# Minibinder design against a FkbM family methyltransferase

This site on the FkbM family methyltransferase from unclassified Oscillatoria posed a mixed chemical problem. Hydrophobic side chains lay among acidic ones and exposed backbone groups, so a binder had to cover nonpolar surface without stranding polar atoms. All structures and binding effects here were computed, and experiments might show otherwise.

Target, possibly one domain of the protein: MSKSYAQYGEDLEIIRFFGKSHSGYYVDVGANNGLRDSNTALLEELGWKGLLIEANPELIGAAAKARSQSIIVHCAVVDPENIGEIEFYQVTGKSENLDGLSSTKKDSKFLEKVSTYGGKIKAVRVVATTLDLIFEQYKIPANFELLSLDVEGAELSALKGLSLDRYKPRLILVEDNSNGADWQIARYLKAWDYQRVHRTGVNDWYVRSKDKKFFGKKRLALRYQYLKWFIKYKILRKKS

Starting binder: GMTDKELMRNLPRVVKEKLEPHAEIKDPDQRVLVAVKYAVQYLKKKGVSADRAARLGRIFQKEYRKARERQ

Here is the predicted structure of the unmutated complex.
Amino acid sequence: MSKSYAQYGEDLEIIRFFGKSHSGYYVDVGANNGLRDSNTALLEELGWKGLLIEANPELIGAAAKARSQSIIVHCAVVDPENIGEIEFYQVTGKSENLDGLSSTKKDSKFLEKVSTYGGKIKAVRVVATTLDLIFEQYKIPANFELLSLDVEGAELSALKGLSLDRYKPRLILVEDNSNGADWQIARYLKAWDYQRVHRTGVNDWYVRSKDKKFFGKKRLALRYQYLKWFIKYKILRKKS
Amino acid sequence: GMTDKELMRNLPRVVKEKLEPHAEIKDPDQRVLVAVKYAVQYLKKKGVSADRAARLGRIFQKEYRKARERQ
């Protein structure tokens, strides 16, 4: 019996989107310990393969133990201008799994969020590279199924290091904590024919409109699901 | 300024020297990431633009991986 690992059931929806018997390839950026709120752990159990990329050195061992069928890559993911080494701000605390707040960005929003949850910040230096360089090193398929980005505000920088004219993931999930107010990712991906078509919890779904072989036939279904989400979101926003 | 060819010629020696004290990095794939980090850092120290350093770093990664596979 399948058990969801994802925070809002994203893994179950991904399985439904590709089909229950499908076995694909994923790249999970910001993979944490490989299990907590994982969009990909259930996929691995169902025969999918992939890469887990995590910047936090304290999580790499746990991820490797938990995800024996995945390749674990220890680095931060950046745009090409920032290849080298970058500071990673680890967040820890007495309770809760605050490591999920950890980030490569130390701005006022990050500091306010950490303070709100009573976390402590420790800076460590980590290798920083682009998704292109990682994909070349690990020979990632050009048309792999899933790219999942959850790097606490560094998602656009990560995307800028990926040649979307060469690598065409069929589904891109991007965490958005702005509740749709931040258009930067949507505008960037639109230039590469990726359209925001769905949302699960805090994750926006992007699919290529030109992928007629696989997603063209499902585009109407996705638009219907997005409309249902929009109605729920609009109703919830009115109540709050 | 140094040409791309001159910079690329120096990178294997520079990277080897930087990696030498780090025998604790046992994973060959992780060593590639660290090697590229050192290559790009050297290029930036030589005043190479970020775009040029990224391009040369990509070439270095390919050559470094090929050399490792021959050993």
């Amino acid at each position: 019996m399948s058990k969801s690992y994802a925070q809002y059931g994203e893994d179950l929806e991904i399985i439904r989107f590709f089909g229950k018997s499908h076995s694909g390839y994923y790249v999970d950026v910001g993979a944490n310990n490989g299990l907590r709120d994982s969009n990909t752990a259930l996929l691995e159990e169902l025969g999918w393969k992939g890469l887990l990329i995590e910047a936090n050195p304290e999580l790499i061992g746990a991820a490797a133990k938990a995800r024996s069928q995945s390749i674990i890559v220890h680095c931060a993911v950046v745009d090409p201008e920032n290849i080298g080494e970058i500071e990673f701000y680890q967040v820890t605390g007495k309770s809760e799994n605050l490591d999920g707040l950890s980030s490569t960005k130390k701005d006022s929003k990050f500091l306010e969020k950490v303070s709100t949850y009573g976390g402590k910040i420790k800076a460590v230096r980590v290798v920083a590279t682009t998704l292109d360089l990682i994909f070349e090193q690990y020979k990632i398929p050009a048309n792999f199924e899933l790219l999942s980005l959850d790097v606490e505000g560094a998602e656009l920088s990560a995307l800028k290091g990926l040649s979307l004219d060469r690598y065409k993931p069929r589904l891109i999930l991007v965490e958005d904590n702005s509740n749709g107010a931040d258009w930067q990712i949507a505008r960037y991906l639109k230039a590469w024919d990726y359209q925001r078509v769905h949302r699960t919890g805090v994750n926006d779904w992007y699919v290529r409109s030109k992928d007629k072989k696989f997603f063209g036939k499902k585009r109407l279904a996705l638009r219907y699901q997005y409309l249902k989400w929009f109605i729920k979101y609009k109703i919830l926003r009115k109540k709050s | 300024g140094m040409t791309d060819k001159e910079l690329m010629r120096n990178l294997p020696r520079v990277v080897k020297e930087k990696l030498e004290p780090h025998a604790e990095i046992k994973d060959p794939d992780q060593r590639v990431l660290v090697a590229v980090k050192y290559a790009v850092q050297y290029l930036k120290k030589k005043g190479v633009s970020a775009d040029r350093a990224a391009r040369l770093g990509r070439i270095f990664q390919k050559e470094y991986r090929k050399a490792r596979e021959r050993q």

The binder had 71 residues, and every higher-numbered residue named here belongs to the target. The binder's second and third helices lay across a strand bearing His74, the loop and strand from Pro80 to Glu85, a strand bearing Val127, and a helix spanning Asp132 to Tyr138. Each mutant was made from the current lead, initially the starting binder, and compared with it.

1. Together, p.Val34Tyr and p.Lys37Ala were predicted to boost binding. Tyr34 packed against target Val127, which valine had only grazed, and hydrogen-bonded to the His74 backbone. Ala37 gave up lysine's salt bridge to Glu85 and sat lightly against Ile83, Gly84, Val127 and Ala128. Added reach at 34 or relief of crowding at 37 could have been responsible. This mutant became the current lead.

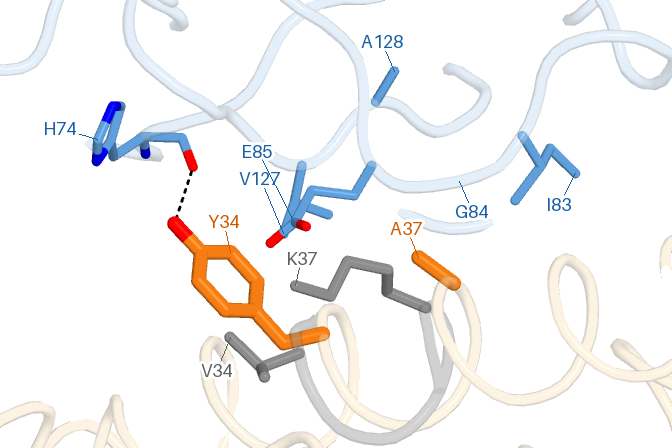
The p.Lys37Ala and p.Val34Tyr mutations near His74, Glu85 and Val127, with old side chains gray, new ones orange and target residues blue. Each close-up shows one of several predicted models, with close polar atoms joined by dashes; the text goes by what most predictions agree on, which may be fewer bonds.

2. The mutant with p.Gln30Asp, p.Ala37Val and p.Lys44Trp was far less likely to bind, by the model, and was dropped. The shorter Asp30 lost glutamine's hydrogen bonds to target His74 and Tyr138. Trp44 rested on Glu81 without lysine's bonds to the Glu81 and Ile83 backbone. Val37 added packing, which apparently could not offset these polar losses.

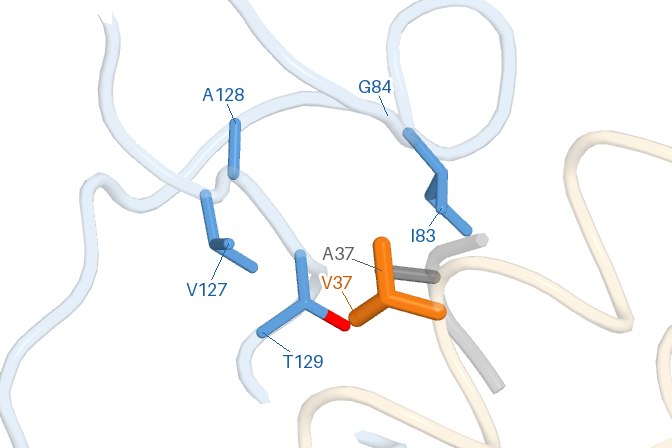
The p.Ala37Val mutation beside target Ile83, Gly84, Val127 and Thr129.

3. Combining p.His22Arg, p.Leu33Asn and p.Tyr38Lys was predicted to diminish binding sharply. Arg22 and Lys38 both formed salt bridges with target Glu85, but Lys38 lost tyrosine's contact with Val127 and approached the positive Arg125. Asn33 hydrogen-bonded to Tyr138 while abandoning leucine's packing on Thr129, Leu133 and Ile134. Trading nonpolar cover for polar pairs probably hurt, and the lead stood.

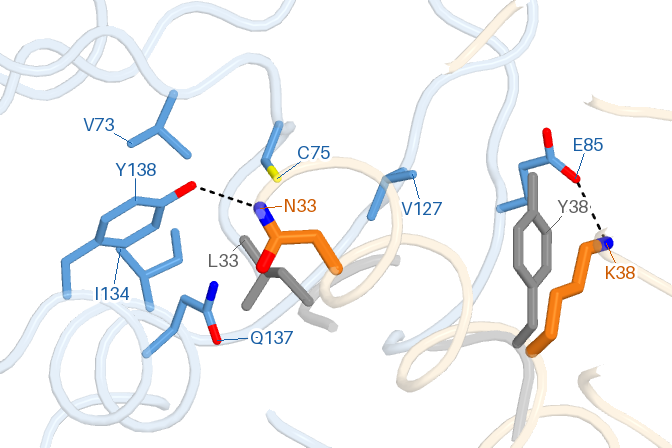
The p.Leu33Asn and p.Tyr38Lys mutations with target Glu85, Val127, Ile134 and Tyr138.

4. With p.His22Leu and p.Arg65Asp, predicted binding was essentially unchanged, so neither was kept. Leu22 lost a faint contact with target Glu85. Asp65 removed a positive charge near Lys139 but only brushed Gln137, suggesting that both positions were peripheral.

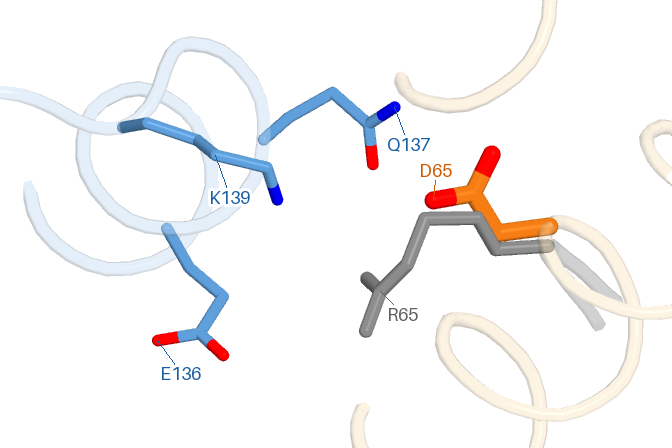
The p.Arg65Asp mutation near target Glu136, Gln137 and Lys139.

5. The pair p.Ala37Pro and p.Arg58Lys left the binder less likely to bind, by the model, and was discarded. Pro37 packed on target Ile83, Gly84 and Val127, and Lys58 gained a salt bridge to Asp132. Proline lacks the backbone NH that a helix needs, so strain may have outweighed these gains.

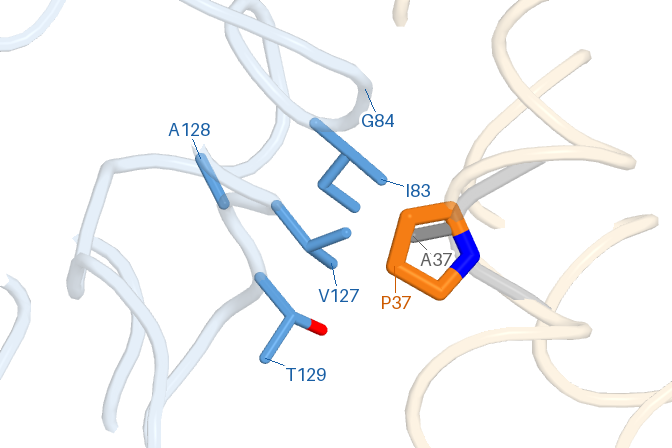
The p.Ala37Pro mutation facing target Ile83, Gly84 and Val127.

6. Introducing p.Val32Glu and p.Arg65Ile made little difference to predicted binding. Glu32 leaned on target Gln137 as valine had, and Ile65 found no lasting partner. Binder Asp27 lost its hydrogen bond to Tyr138, which therefore seemed dispensable. The lead was retained.

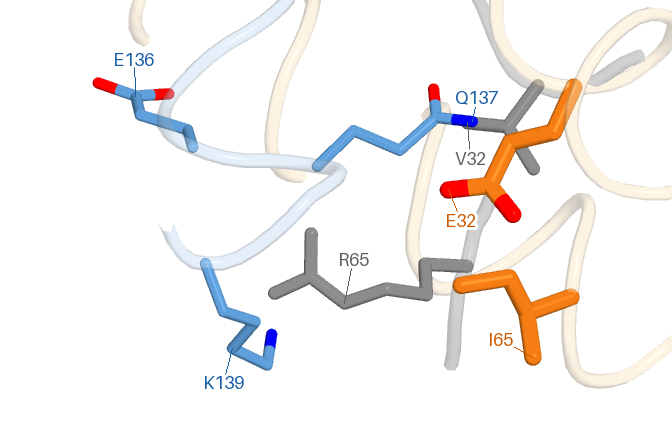
The p.Val32Glu and p.Arg65Ile mutations near target Glu136, Gln137 and Lys139.

7. A mutant carrying p.Val32Ala, p.Ala37Tyr and p.Gln41Tyr was much less likely to bind, by the model, and was set aside. It could not be placed reliably on the target, so its contacts were unknown. Ala37 and Gln41 had both faced the surface around target Gly84, where two aromatic rings may not have fitted.

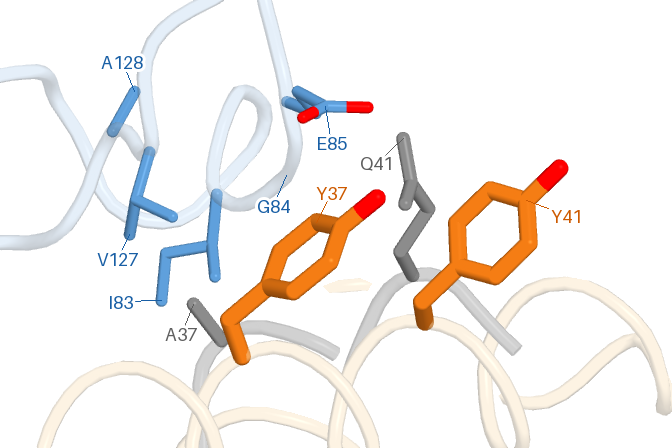
The p.Ala37Tyr and p.Gln41Tyr mutations with target Ile83, Gly84, Glu85 and Val127.

8. Jointly, p.Gln30Met, p.Val32Lys and p.Ala37Lys were predicted to diminish binding severely, and were rejected. No trustworthy arrangement of the complex emerged. Methionine could not have reproduced glutamine's side-chain bond to the target His74 backbone. Lys37 had been accommodated in the starting binder, so its return alone was an unlikely explanation.

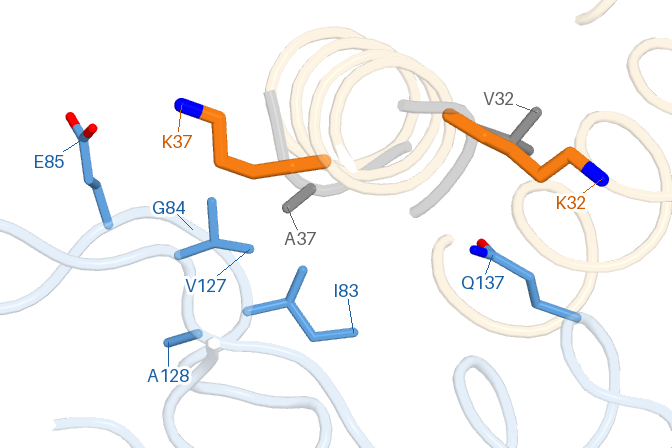
The p.Ala37Lys and p.Val32Lys mutations with target Gly84, Glu85, Val127 and Gln137.

9. The combination of p.His22Val, p.Tyr34Leu and p.Gln41Tyr was far less likely to bind, by the model, and went no further. The binder shifted on the target. Val22 met Glu85, and Leu34 kept Val127 but lost the His74 bond. Tyr41 exchanged glutamine's bond to the Glu85 backbone for packing on Pro80 and Ile83. Its presence in mutant 7 too made it a suspect, although it was never tested alone.

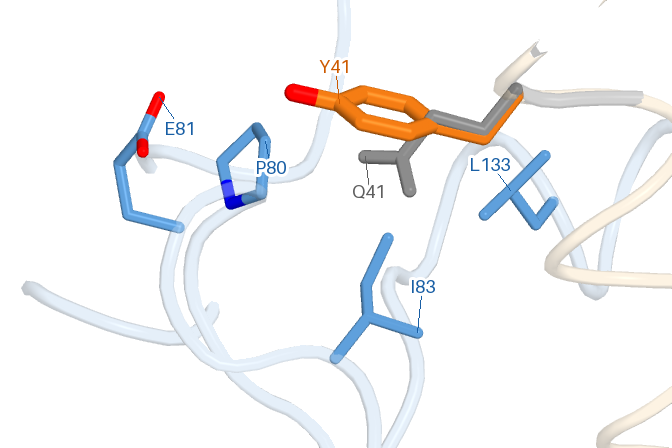
The p.Gln41Tyr mutation near target Pro80, Glu81, Ile83 and Leu133, with the old binder overlaid on the new pose.

10. Pairing p.Lys44Pro with p.Gln61Glu was predicted to diminish binding, and the lead stood. Pro44 lost the bonds to the target Glu81 and Ile83 backbone and may have distorted its helix. Glu61 lost those to the Leu133 backbone and Gln137, plausibly because a carboxylate cannot donate hydrogen bonds as an amide does.

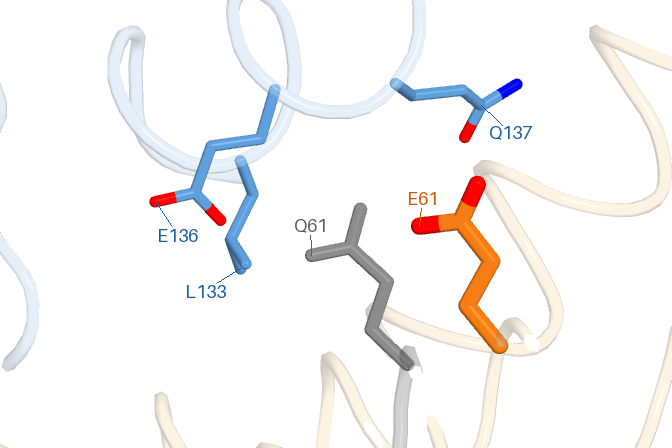
The p.Gln61Glu mutation beside target Leu133, Glu136 and Gln137.

11. The mutations p.Gln41Asn and p.Lys44Arg left predicted binding about level and were not adopted. Asn41 stayed against target Gly84 and bonded to the backbone of Ile83 instead of Glu85. Arg44 replaced lysine's backbone bonds with a salt bridge to Glu81. Similar polar groups apparently found equivalent partners.

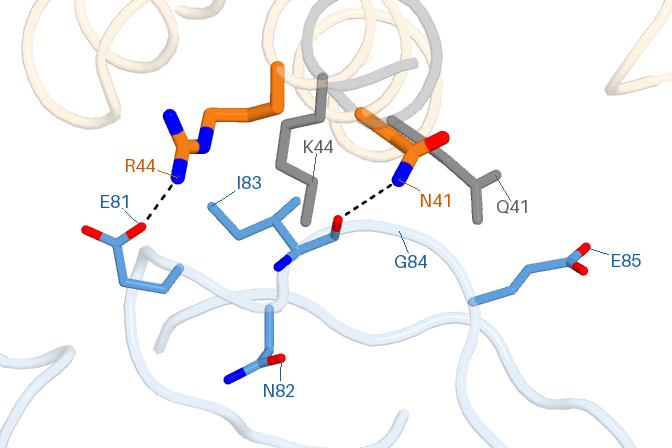
The p.Gln41Asn and p.Lys44Arg mutations along target Glu81 to Glu85.

12. For p.Asp29Glu, p.Leu33Ile and p.Gln41Lys, the model indicated no appreciable change in binding. Glu29 preserved contact with target Gln137 and Tyr138, while Ile33 moved its hydrophobic packing to Val73. Lys41 paired with Glu85 but neared Arg125, effects that may have cancelled. None was carried forward.

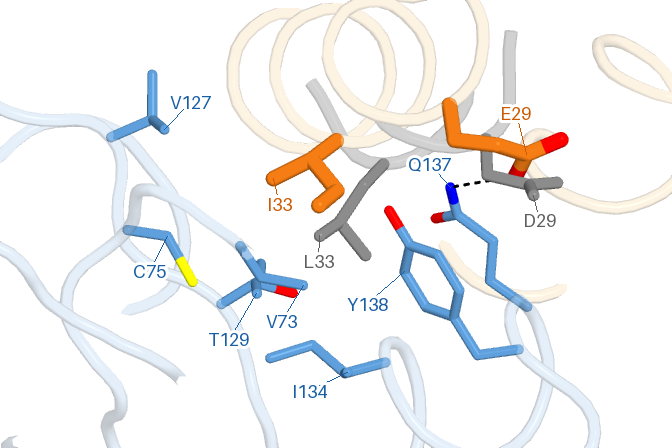
The p.Leu33Ile and p.Asp29Glu mutations among target Val73, Ile134, Gln137 and Tyr138.

13. The mutant with p.Asn10His, p.Lys18Gln and p.Arg58Tyr was more likely to bind, by the model. Tyr58 packed on target Asp132 and Leu133, where arginine had only skimmed Leu133. Binder Gln61 also settled against Leu133, though it lost its bond to Gln137. Positions 10 and 18 had no stable target contact before or after, so the ring's cover of the leucine was the likeliest cause, though it was not isolated. All three mutations entered the current lead.

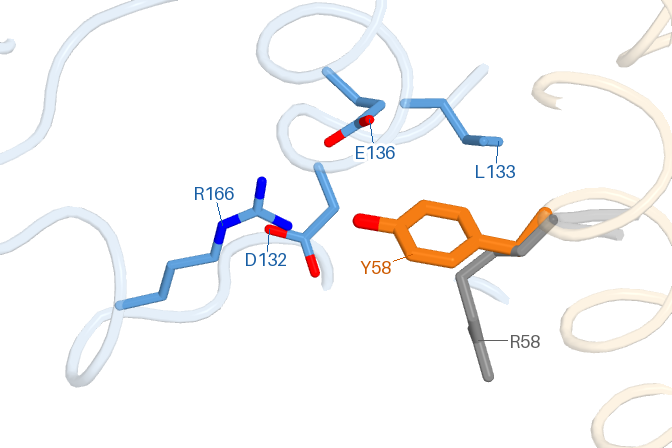
The p.Arg58Tyr mutation with target Asp132, Leu133, Glu136 and Arg166.

14. Adding p.Gln41Arg and p.Arg52Gln had a negligible effect on predicted binding, leaving the lead in place. Arg41 still lay on target Gly84, but lost the Glu85 backbone bond and approached Arg125. Position 52 remained out of contact. The bond from Gln41 thus appeared replaceable.

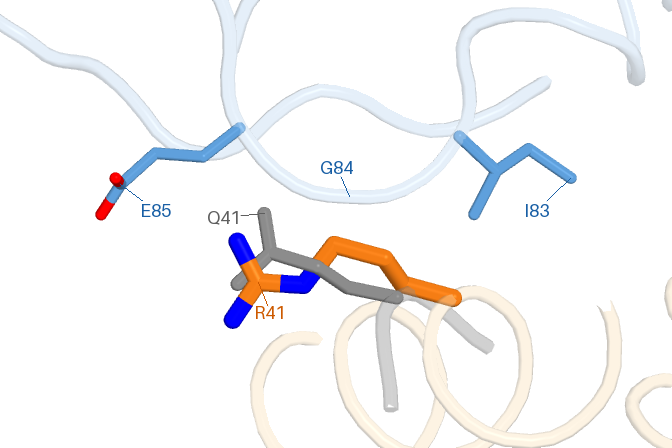
The p.Gln41Arg mutation beside target Ile83, Gly84 and Glu85.

15. Together, p.Tyr38Trp and p.Gln61Arg were predicted to diminish binding and were not kept. Trp38 reproduced tyrosine's contacts with target Glu85 and Val127. Arg61 left Leu133 for a salt bridge with Glu136 and hydrogen bonds to Glu136 and Gln137. The contacts did not clearly explain the decline, although uncovering Leu133 may have contributed.

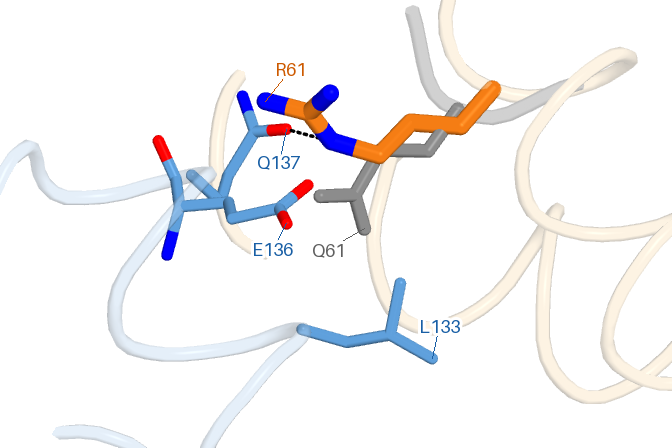
The p.Gln61Arg mutation near target Leu133, Glu136 and Gln137.

16. With p.Tyr34Val and p.Lys66Arg, the binder was about as likely to bind, by the model, and the lead was retained. Val34 packed on target Val127 without tyrosine's bonds to His74, and position 66 stayed out of contact. Tolerance of this reversion hinted that Ala37 had mattered more in mutant 1, although the background now differed.

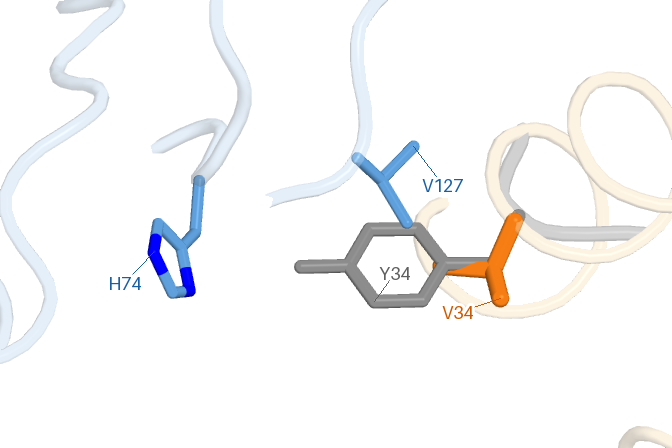
The p.Tyr34Val mutation with target His74 and Val127.

The best design was mutant 13, carrying p.Asn10His, p.Lys18Gln, p.Val34Tyr, p.Lys37Ala and p.Arg58Tyr. By the model, it was far more likely to bind than the starting binder, and its interface was predicted with confidence.

Final binder: GMTDKELMRHLPRVVKEQLEPHAEIKDPDQRVLYAVAYAVQYLKKKGVSADRAARLGYIFQKEYRKARERQ

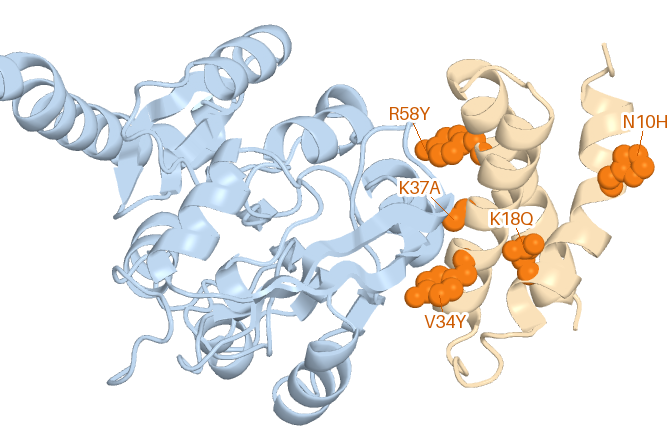
The final complex, with the target pale blue, the binder pale orange and side chains differing from the start as orange spheres.

The predictions favored covering the target's nonpolar patches while satisfying nearby backbone groups, though every mutant combined mutations and individual roles remained inferences. On the binder, that meant a small alanine at 37 facing Gly84, tyrosine at 58 over Leu133, leucine or isoleucine at 33, and tyrosine at 38 spanning Glu85 and Val127. Either tyrosine or valine served at 34. The favored polar anchors were Gln30 for the His74 backbone, Gln61 for the Leu133 backbone, lysine or arginine at 44 near Glu81, and an acidic residue at 29 beside Gln137. Position 41 accepted several nonaromatic polar side chains, and 65 was permissive.

The predictions argued against larger residues at 37, tyrosine at 41, proline in the second helix, and replacing the glutamines at 30 and 61. They also disfavored giving up nonpolar packing for salt bridges, even on this acidic surface.